# Mutating an antibody Fv against an MntA family antitoxin

The target was the MntA family adenylyltransferase antitoxin of a type VII toxin-antitoxin system from Sellimonas.

Target sequence: MCYTIDEIREKIEDTAQKYQIQQIILFGSYAKGTATEESDIDFVVHYGENCRGLKCIEFQLGLEDVLGKEVDVVNIKQVPHYLTRDILKEGLILYDVDRTRDEIDRRNHQVLQRYTEVTRAV

Starting Fv, with heavy (H:) and light (L:) chains each numbered sequentially: VH: EVQLVESGGGLVQPGGSLRLSCAASGFESDDGMMHWVRQAPGKGLEWVGWITPDDGDTNYADSVKGRFTISADTSKNTAYLQMNSLRAEDTAVYYCARLSDLSFRKGRFSPYLEYWGQGTLVTVSS VL: DIQMTQSPSSLSASVGDRVTITCRASQDIYNWLAWYQQKPGKAPKLLIYSASTLESGVPSRFSGSGSGTDFTLTISSLQPEDFATYYCQQAYGESFTFGQGTKVEIK

Predicted starting complex, target first:
Amino acid sequence: MCYTIDEIREKIEDTAQKYQIQQIILFGSYAKGTATEESDIDFVVHYGENCRGLKCIEFQLGLEDVLGKEVDVVNIKQVPHYLTRDILKEGLILYDVDRTRDEIDRRNHQVLQRYTEVTRAV
Amino acid sequence: EVQLVESGGGLVQPGGSLRLSCAASGFESDDGMMHWVRQAPGKGLEWVGWITPDDGDTNYADSVKGRFTISADTSKNTAYLQMNSLRAEDTAVYYCARLSDLSFRKGRFSPYLEYWGQGTLVTVSS
Amino acid sequence: DIQMTQSPSSLSASVGDRVTITCRASQDIYNWLAWYQQKPGKAPKLLIYSASTLESGVPSRFSGSGSGTDFTLTISSLQPEDFATYYCQQAYGESFTFGQGTKVEIK
């Protein structure tokens, strides 16, 4: 059984605060609900100015520790600009210092509802 | 299973026009980025342009800007390449290509051309 | 546009040889680079993506390395079926430019 999105969000929150991360976006199979036990957990991360060099490595290792799984982390600064729309369309915000929990939940609900409606057989 | 099929190639005079089609089937989503890539006889690959079918956003190589237009009909899972003001140097096999479903399947960004059609030959000659 | 300079333009090698092909980008593209193989009369085939990750079904004798501006495709032990032209392509910029290609001929 794979982590739920809420379980991932809860497990990573303290680590994100510790490293003063600006935003974490979940994407890929976990965001779509198609993950298997062999799937990596995939994040797009907006690092803050206070997470640089070795601290960014410590942050990634910290995520692996709290999740007990390998993770893939893409630095948002290295994402090609033409992919930003796909990230926003398909990604789920798990942590964001500029948004309230209610704003995050509303946006994520819209994305999750879209996935459910697309895959519904009836 | 997954297929891309180009059509519409042929012989055309300089200054003429031609429209190529790329029909896609077997993909899980109809909003994956579509590319046109061409290859002149005996030459290398040249990227022509891309479209994101769901919003119609496009980009083009400098060599074709203002002459070529890429469009899509998502109801038919088909992309088009409208070629105007054709020149002899536009003679090539034209491929359409697509990323794997740009759904971050298996948790990776994969903006790479995993699927290719067979190509359609365009000859621009008097 | 990001320019991709590939070398050599062609090479000849014997079965079993180690072959190295290089690709240089005109600006930092991080790891957003792919390698393709094209055999005569066929569409290109994706070999390596994200600079170093093998596509499913690609033999392990192929490997990719590099980041930033300098990238290498290596075939560790050339086989007769590896006769082909190889292309690098960047996927970082909005124009998906290719290298000029490297034709590999088996002696």

All structures and binding effects here were predicted by evaluating computer-modelled interfaces, and none was measured.

## 1. L:Gly93Asp

L:Gly93Asp, in CDR-L3, was predicted to be neutral. The glycine only grazed the target's Tyr82, and the aspartate did the same, so the added carboxylate found no partner. The Fv settled somewhat differently, and H:Phe104 lost its contact with the target's Phe27, at no apparent net cost. The starting design remained the parent sequence.

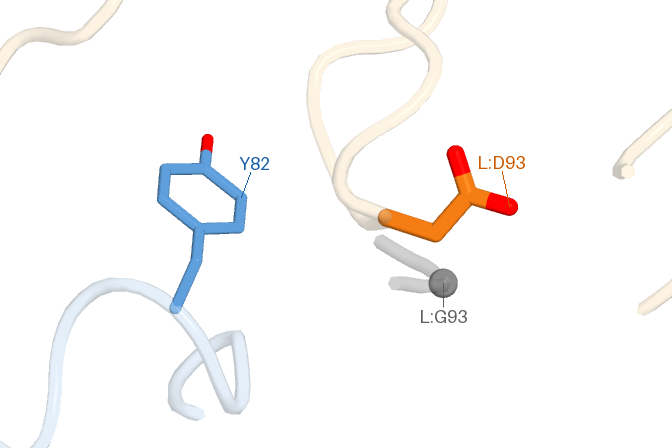
L:Gly93Asp beside the target's Tyr82, with the old side chain in gray, the new one in orange and target residues in blue. Dashes in these pictures mark polar contacts in a single prediction; only those that persist from model to model count as bonds in the text.

## 2. H:Arg108Lys

Exchanging arginine for lysine at H:108, in CDR-H3, was also predicted to be neutral. The arginine made only glancing contact with the target's Asp42 and Asp72, and the lysine had no consistent partner. With no firm salt bridge in this binding arrangement, there was probably little to lose. The mutation was not kept.

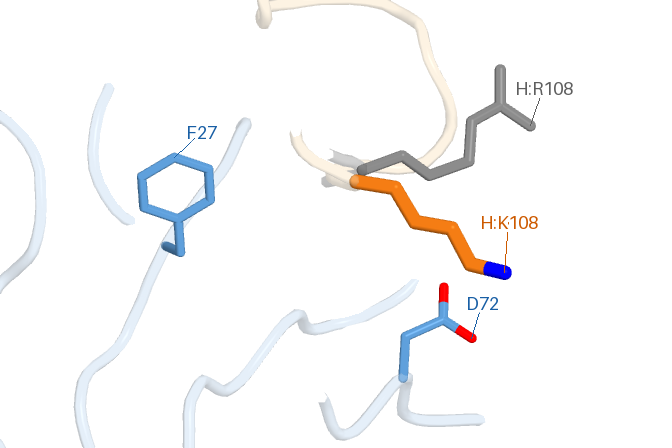
H:Arg108Lys with the target's Phe27 and Asp72.

## 3. H:Gly107Leu

The predicted effect of H:Gly107Leu, one residue earlier in CDR-H3, was neutral. The glycine backbone had hydrogen-bonded to Asp42, on a strand of the target. Leucine lost that bond and made no lasting contact of its own, and H:Phe104 again came away from the target's Phe27. Neither interaction seemed essential, although the contacts alone did not show why their loss cost so little. The parent sequence was unchanged.

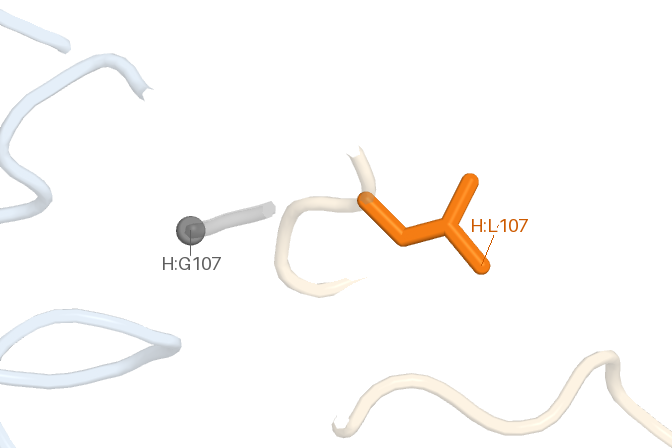
H:Gly107Leu, with the old binder overlaid on the new pose and no target residue near enough to draw.

## 4. L:Glu94Val

L:Glu94Val, in CDR-L3, came out neutral in the prediction. The glutamate lay against the target's Tyr82, and the valine did too. Since a small hydrocarbon side chain could stand in for a charged one, the contact probably relied on the glutamate's carbon atoms more than on its charge. Glutamate stayed in the parent sequence.

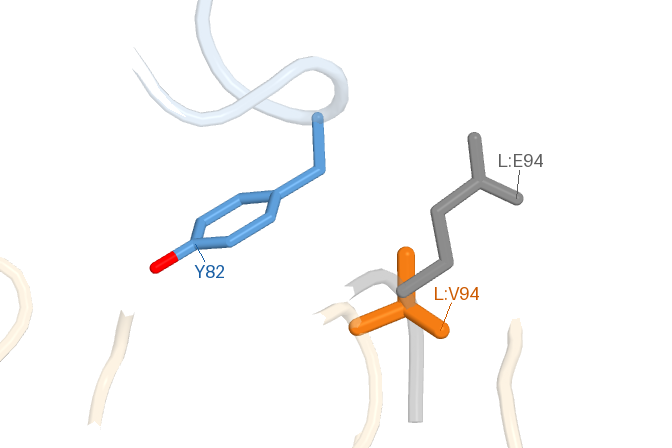
L:Glu94Val against the target's Tyr82.

## 5. L:Ser52Asp

Placing a negative charge in CDR-L2 with L:Ser52Asp was predicted to be neutral. Neither serine nor aspartate engaged the target consistently, so the new charge had nothing to pair with. Elsewhere, L:Glu94 lost its contact with the target's Tyr82 without an appreciable penalty. This variant was set aside.

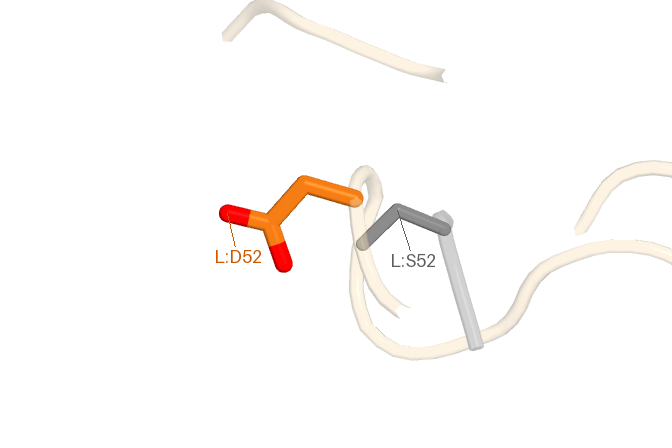
L:Ser52Asp, with no target residue close enough to be shown.

## 6. H:Ser103Lys

For H:Ser103Lys, in CDR-H3, the prediction was neutral. The serine had rested against the target's Lys32 and hydrogen-bonded to it, whereas the lysine held no stable contact. Two positively charged side chains would be expected to avoid each other, which may explain the separation. The unchanged outcome suggested that the serine's hydrogen bond was worth little. The parent sequence kept its serine.

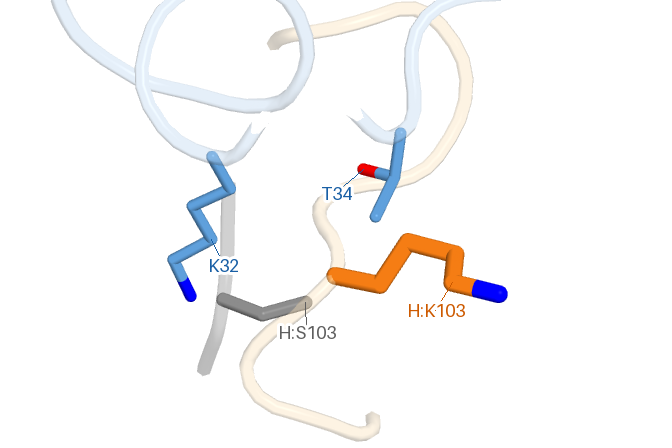
H:Ser103Lys near the target's Lys32 and Thr34, with the old binder overlaid on the new pose.

## 7. L:Phe96Met

L:Phe96Met, in CDR-L3, was predicted to be neutral. Methionine took over the phenylalanine's contact with the target's Tyr82, suggesting that a flexible hydrophobic side chain could serve about as well as an aromatic ring. Across the interface, H:Phe109 lost touch with the target's Val44 and Ile87, but the overall assessment hardly moved. The mutation was not carried forward.

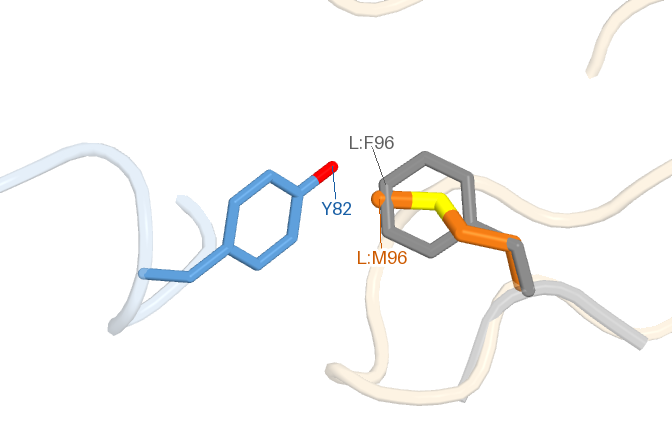
L:Phe96Met against the target's Tyr82.

## 8. L:Tyr92Val

L:Tyr92Val, also in CDR-L3, was predicted to be strongly deleterious. The tyrosine had lain against Pro80, in a loop of the target, and with valine the complex could no longer be modelled reliably. Aromatic rings stack well on proline, and a short, branched valine offers neither the reach nor the flat face. That loss was a plausible cause, though the uncertain model could not confirm it. Tyrosine was retained.

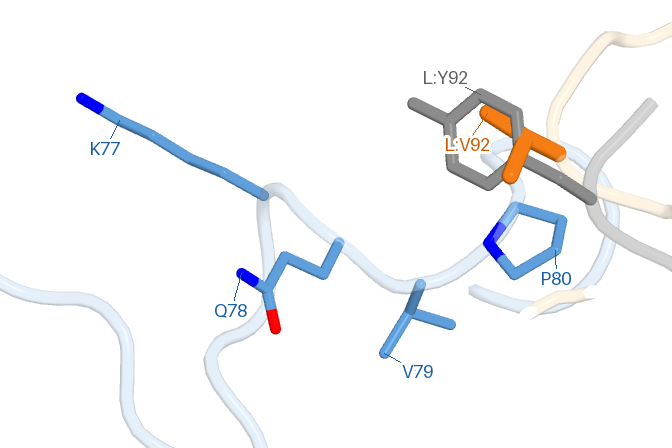
L:Tyr92Val beside the target's Lys77, Gln78, Val79 and Pro80.

## 9. H:Ser103Gln

A glutamine at H:103 was predicted to be neutral. H:Ser103Gln replaced the serine's hydrogen bond and close contact with the target's Lys32 by faint contacts with Lys32 and Glu90. Together with the lysine variant, this suggested that the position tolerated longer polar side chains but gained nothing from them. The starting design was still the parent sequence.

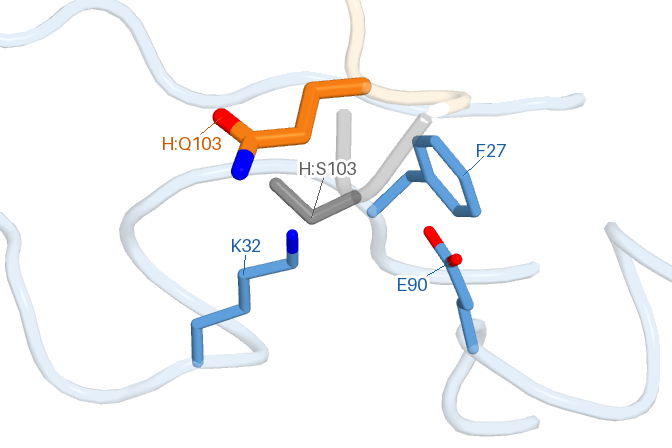
H:Ser103Gln with the target's Phe27, Lys32 and Glu90.

## 10. H:Phe109Gly

Removing a CDR-H3 side chain with H:Phe109Gly was predicted to be highly deleterious. The phenylalanine had sat in a hydrophobic pocket formed by the target's Phe27, the strand residues Val44 and Val74, the loop residue Val79, and the helical Leu83 and Ile87. The glycine variant gave no trustworthy binding geometry. Glycine would leave that pocket empty and make the loop more flexible, so the likeliest reading was that H:109 acted as a hydrophobic anchor. The variant was discarded.

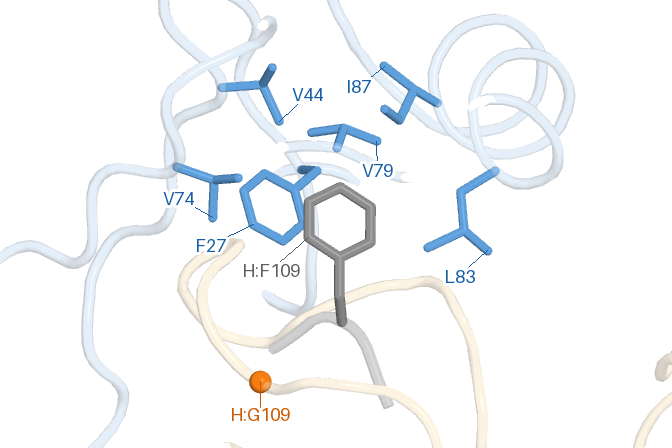
H:Phe109Gly among the target's Phe27, Val44, Val74, Val79, Leu83 and Ile87, with the variant overlaid on the earlier design's pose.

## 11. L:Phe96Pro

The prediction for L:Phe96Pro was strongly deleterious. Phenylalanine had contacted the target's Tyr82, but no dependable complex emerged with proline. Because methionine had been tolerated here, loss of aromaticity was unlikely to be the whole reason. Proline is much shorter than either residue and restricts the backbone, so it may have failed to reach Tyr82, distorted CDR-L3, or both. The parent sequence kept phenylalanine.

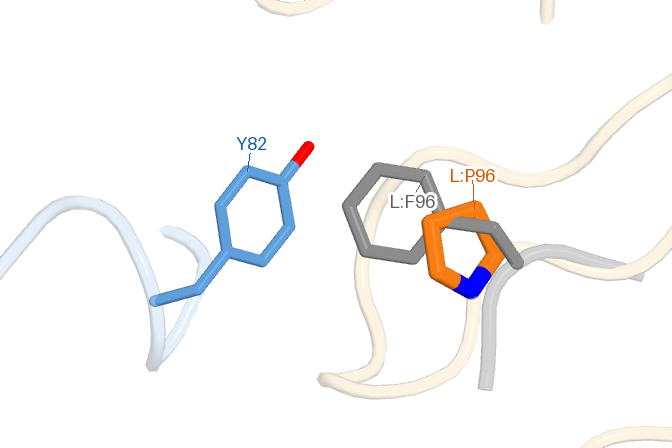
L:Phe96Pro near the target's Tyr82.

## 12. L:Glu94Trp

L:Glu94Trp was predicted to be deleterious. The glutamate had touched the target's Tyr82, while the tryptophan variant could not be placed on the target with confidence. Valine had already shown that the charge was dispensable, which pointed to size as the problem. The large, rigid indole may not have fitted beside the helix carrying Tyr82. This mutation was dropped.

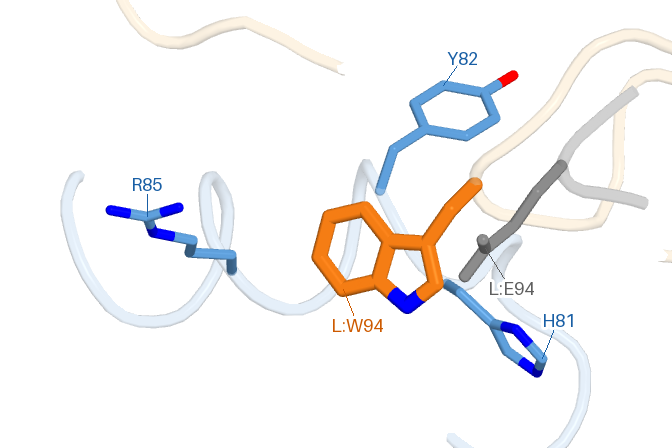
L:Glu94Trp beside the target's His81, Tyr82 and Arg85.

## 13. H:Phe109Leu

H:Phe109Leu was predicted to be beneficial. Leucine kept the phenylalanine's contacts with the target's Phe27, Val74, Leu83 and Ile87, and gave up those with Val44 and Val79. The Fv repositioned, and H:Phe104 left the target's Phe27.

A shorter list of contacts did not by itself explain an improvement. Read alongside the glycine variant, the result suggested that the pocket needed a substantial hydrophobic side chain, and that leucine's smaller, more adaptable shape let the loop sit more comfortably. This variant became the parent sequence.

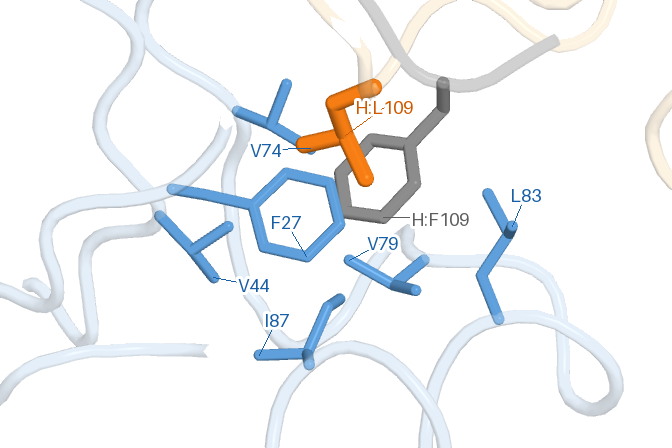
H:Phe109Leu among the target's Phe27, Val44, Val74, Val79, Leu83 and Ile87.

## 14. H:Met33Gln

On the new parent sequence, H:Met33Gln in CDR-H1 was predicted to be neutral. Methionine had leaned on the target's Tyr82, and the more polar glutamine did not maintain a contact. As the Fv moved, the salt bridge from H:Asp54 to the target's Lys89 also broke. In exchange, H:Phe104, H:Pro111 and L:Trp32 picked up contacts with the target's Phe27, Leu83 and Val79, respectively. These gains may have offset the losses, and the mutation was not adopted.

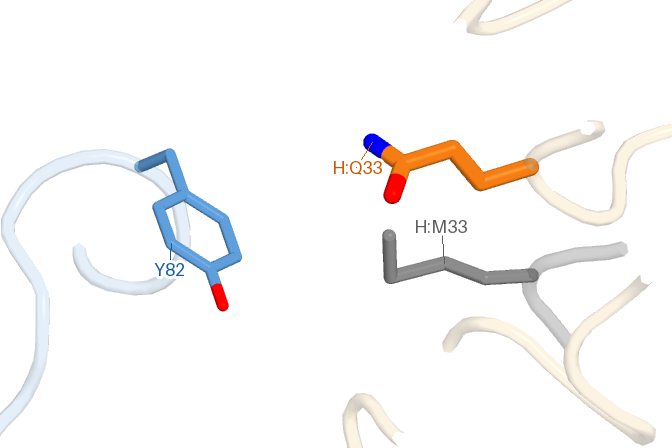
H:Met33Gln near the target's Tyr82.

## 15. H:Leu102Pro

H:Leu102Pro, in CDR-H3, was predicted to be strongly beneficial. The leucine had touched the target's Leu83 and Asp86 in the starting design, but had no regular partner in the current parent sequence. Proline nestled against the target's Ser29 and formed a backbone hydrogen bond to Ser39. Its neighbours engaged too: the H:Ser103 backbone bonded to the target's Thr36, and H:Arg105 made a backbone-to-backbone hydrogen bond with Asp40.

There were costs. H:Asp54 lost its salt bridge to the target's Lys89, H:Leu109 lost Ile87, H:Pro111 lost Tyr82, and H:Asp55 came close to the like-charged Asp86. Proline's restricted backbone probably favored a CDR-H3 shape that matched the target's loop from Thr36 to Asp40, outweighing those losses. The variant became the parent sequence, now carrying both H:Leu102Pro and H:Phe109Leu.

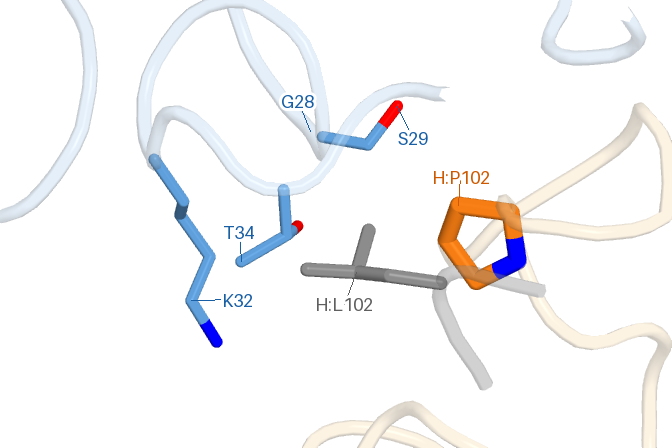
H:Leu102Pro with the target's Gly28, Ser29, Lys32 and Thr34.

## 16. L:Ala91Leu

Enlarging a CDR-L3 residue with L:Ala91Leu was predicted to be strongly deleterious. The backbone hydrogen bond to the target's Tyr82 survived, but the Fv changed position, and the bonds from H:Ser103 and H:Arg105 to the target's Thr36 and Asp40 disappeared. H:Asp55 moved away from the target's Asp86, a relief that evidently did not compensate. The extra bulk may have pushed the Fv out of the arrangement that CDR-H3 needed. Alanine was retained.

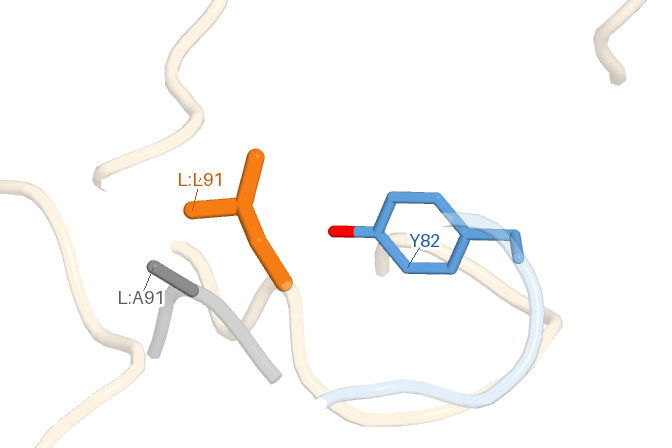
L:Ala91Leu beside the target's Tyr82.

## 17. H:Arg108Lys

Applied to the parent sequence with both CDR-H3 mutations, H:Arg108Lys was predicted to be highly deleterious. Here the arginine lay against the target's Phe27 and Asp86 and formed salt bridges with Asp86 and Glu90. Lysine paired with the target's Asp72 instead. The Fv moved, losing the backbone bonds to Thr36 and Asp40, although H:Pro111 regained Tyr82 and Leu83 and H:Asp55 drew away from Asp86.

Arginine's broad, flat guanidinium group can span neighbouring carboxylates and rest on an aromatic ring, which lysine's compact amine does less well. The same mutation had been neutral in variant 2, when the arginine was scarcely engaged, so its value appeared to depend on how the loop was seated. The parent sequence kept arginine.

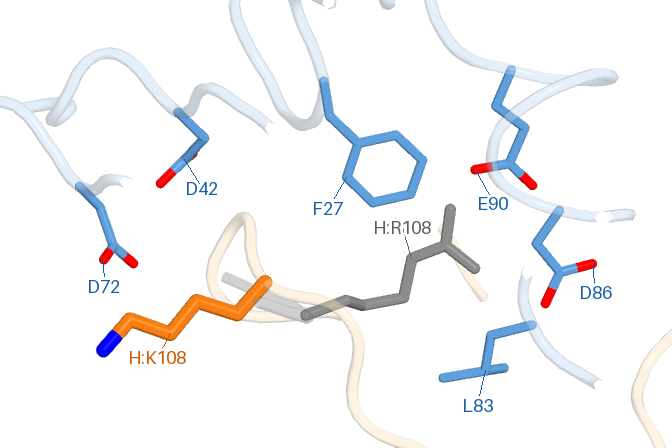
H:Arg108Lys with the target's Phe27, Asp42, Asp72, Leu83, Asp86 and Glu90.

## The best design and what the target wanted

The best design was variant 15, combining H:Leu102Pro and H:Phe109Leu. It was predicted to bind far better than the starting Fv, with moderate confidence in the modelled interface.

Final sequence: VH: EVQLVESGGGLVQPGGSLRLSCAASGFESDDGMMHWVRQAPGKGLEWVGWITPDDGDTNYADSVKGRFTISADTSKNTAYLQMNSLRAEDTAVYYCARLSDPSFRKGRLSPYLEYWGQGTLVTVSS VL: DIQMTQSPSSLSASVGDRVTITCRASQDIYNWLAWYQQKPGKAPKLLIYSASTLESGVPSRFSGSGSGTDFTLTISSLQPEDFATYYCQQAYGESFTFGQGTKVEIK

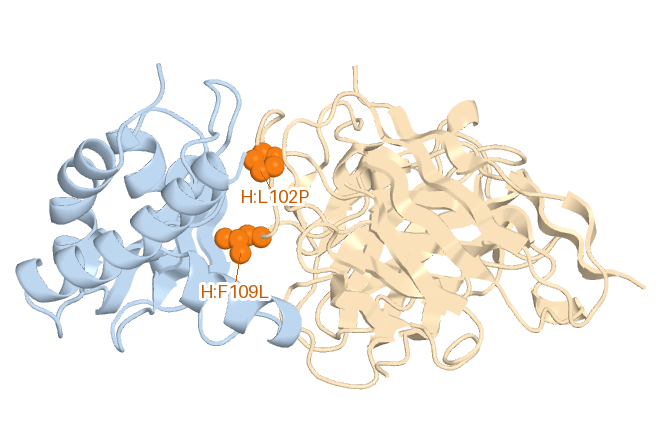
The whole final complex, with the target in pale blue, the binder in pale orange and the side chains that differ from the start as orange spheres.

The predictions favored a hydrophobic anchor at H:109, with leucine preferred to phenylalanine; in the final model it met the target's Phe27, Asp42, Val44 and Val74. They also favored proline at H:102, accompanied by CDR-H3 backbone bonds to the target's Thr36, Ser39 and Asp40, and, in that setting, arginine at H:108 to engage Phe27, Asp86 and Glu90. Further salt bridges joined H:Asp30 and H:Asp31 to the target's Lys32, and H:Arg105 to Glu70, but these were never tested by mutation.

The light chain covered the target from Gln78 to Leu83, partly through the untested L:Tyr30 and L:Trp32. There the predictions favored a small residue at L:91, tyrosine at L:92 against Pro80, a modestly sized side chain at L:94, and phenylalanine or methionine at L:96 against Tyr82. They argued against emptying the hydrophobic pocket, shortening L:Tyr92 to valine, adding bulk at L:91 or L:94, putting proline at L:96, or replacing an engaged H:Arg108 with lysine.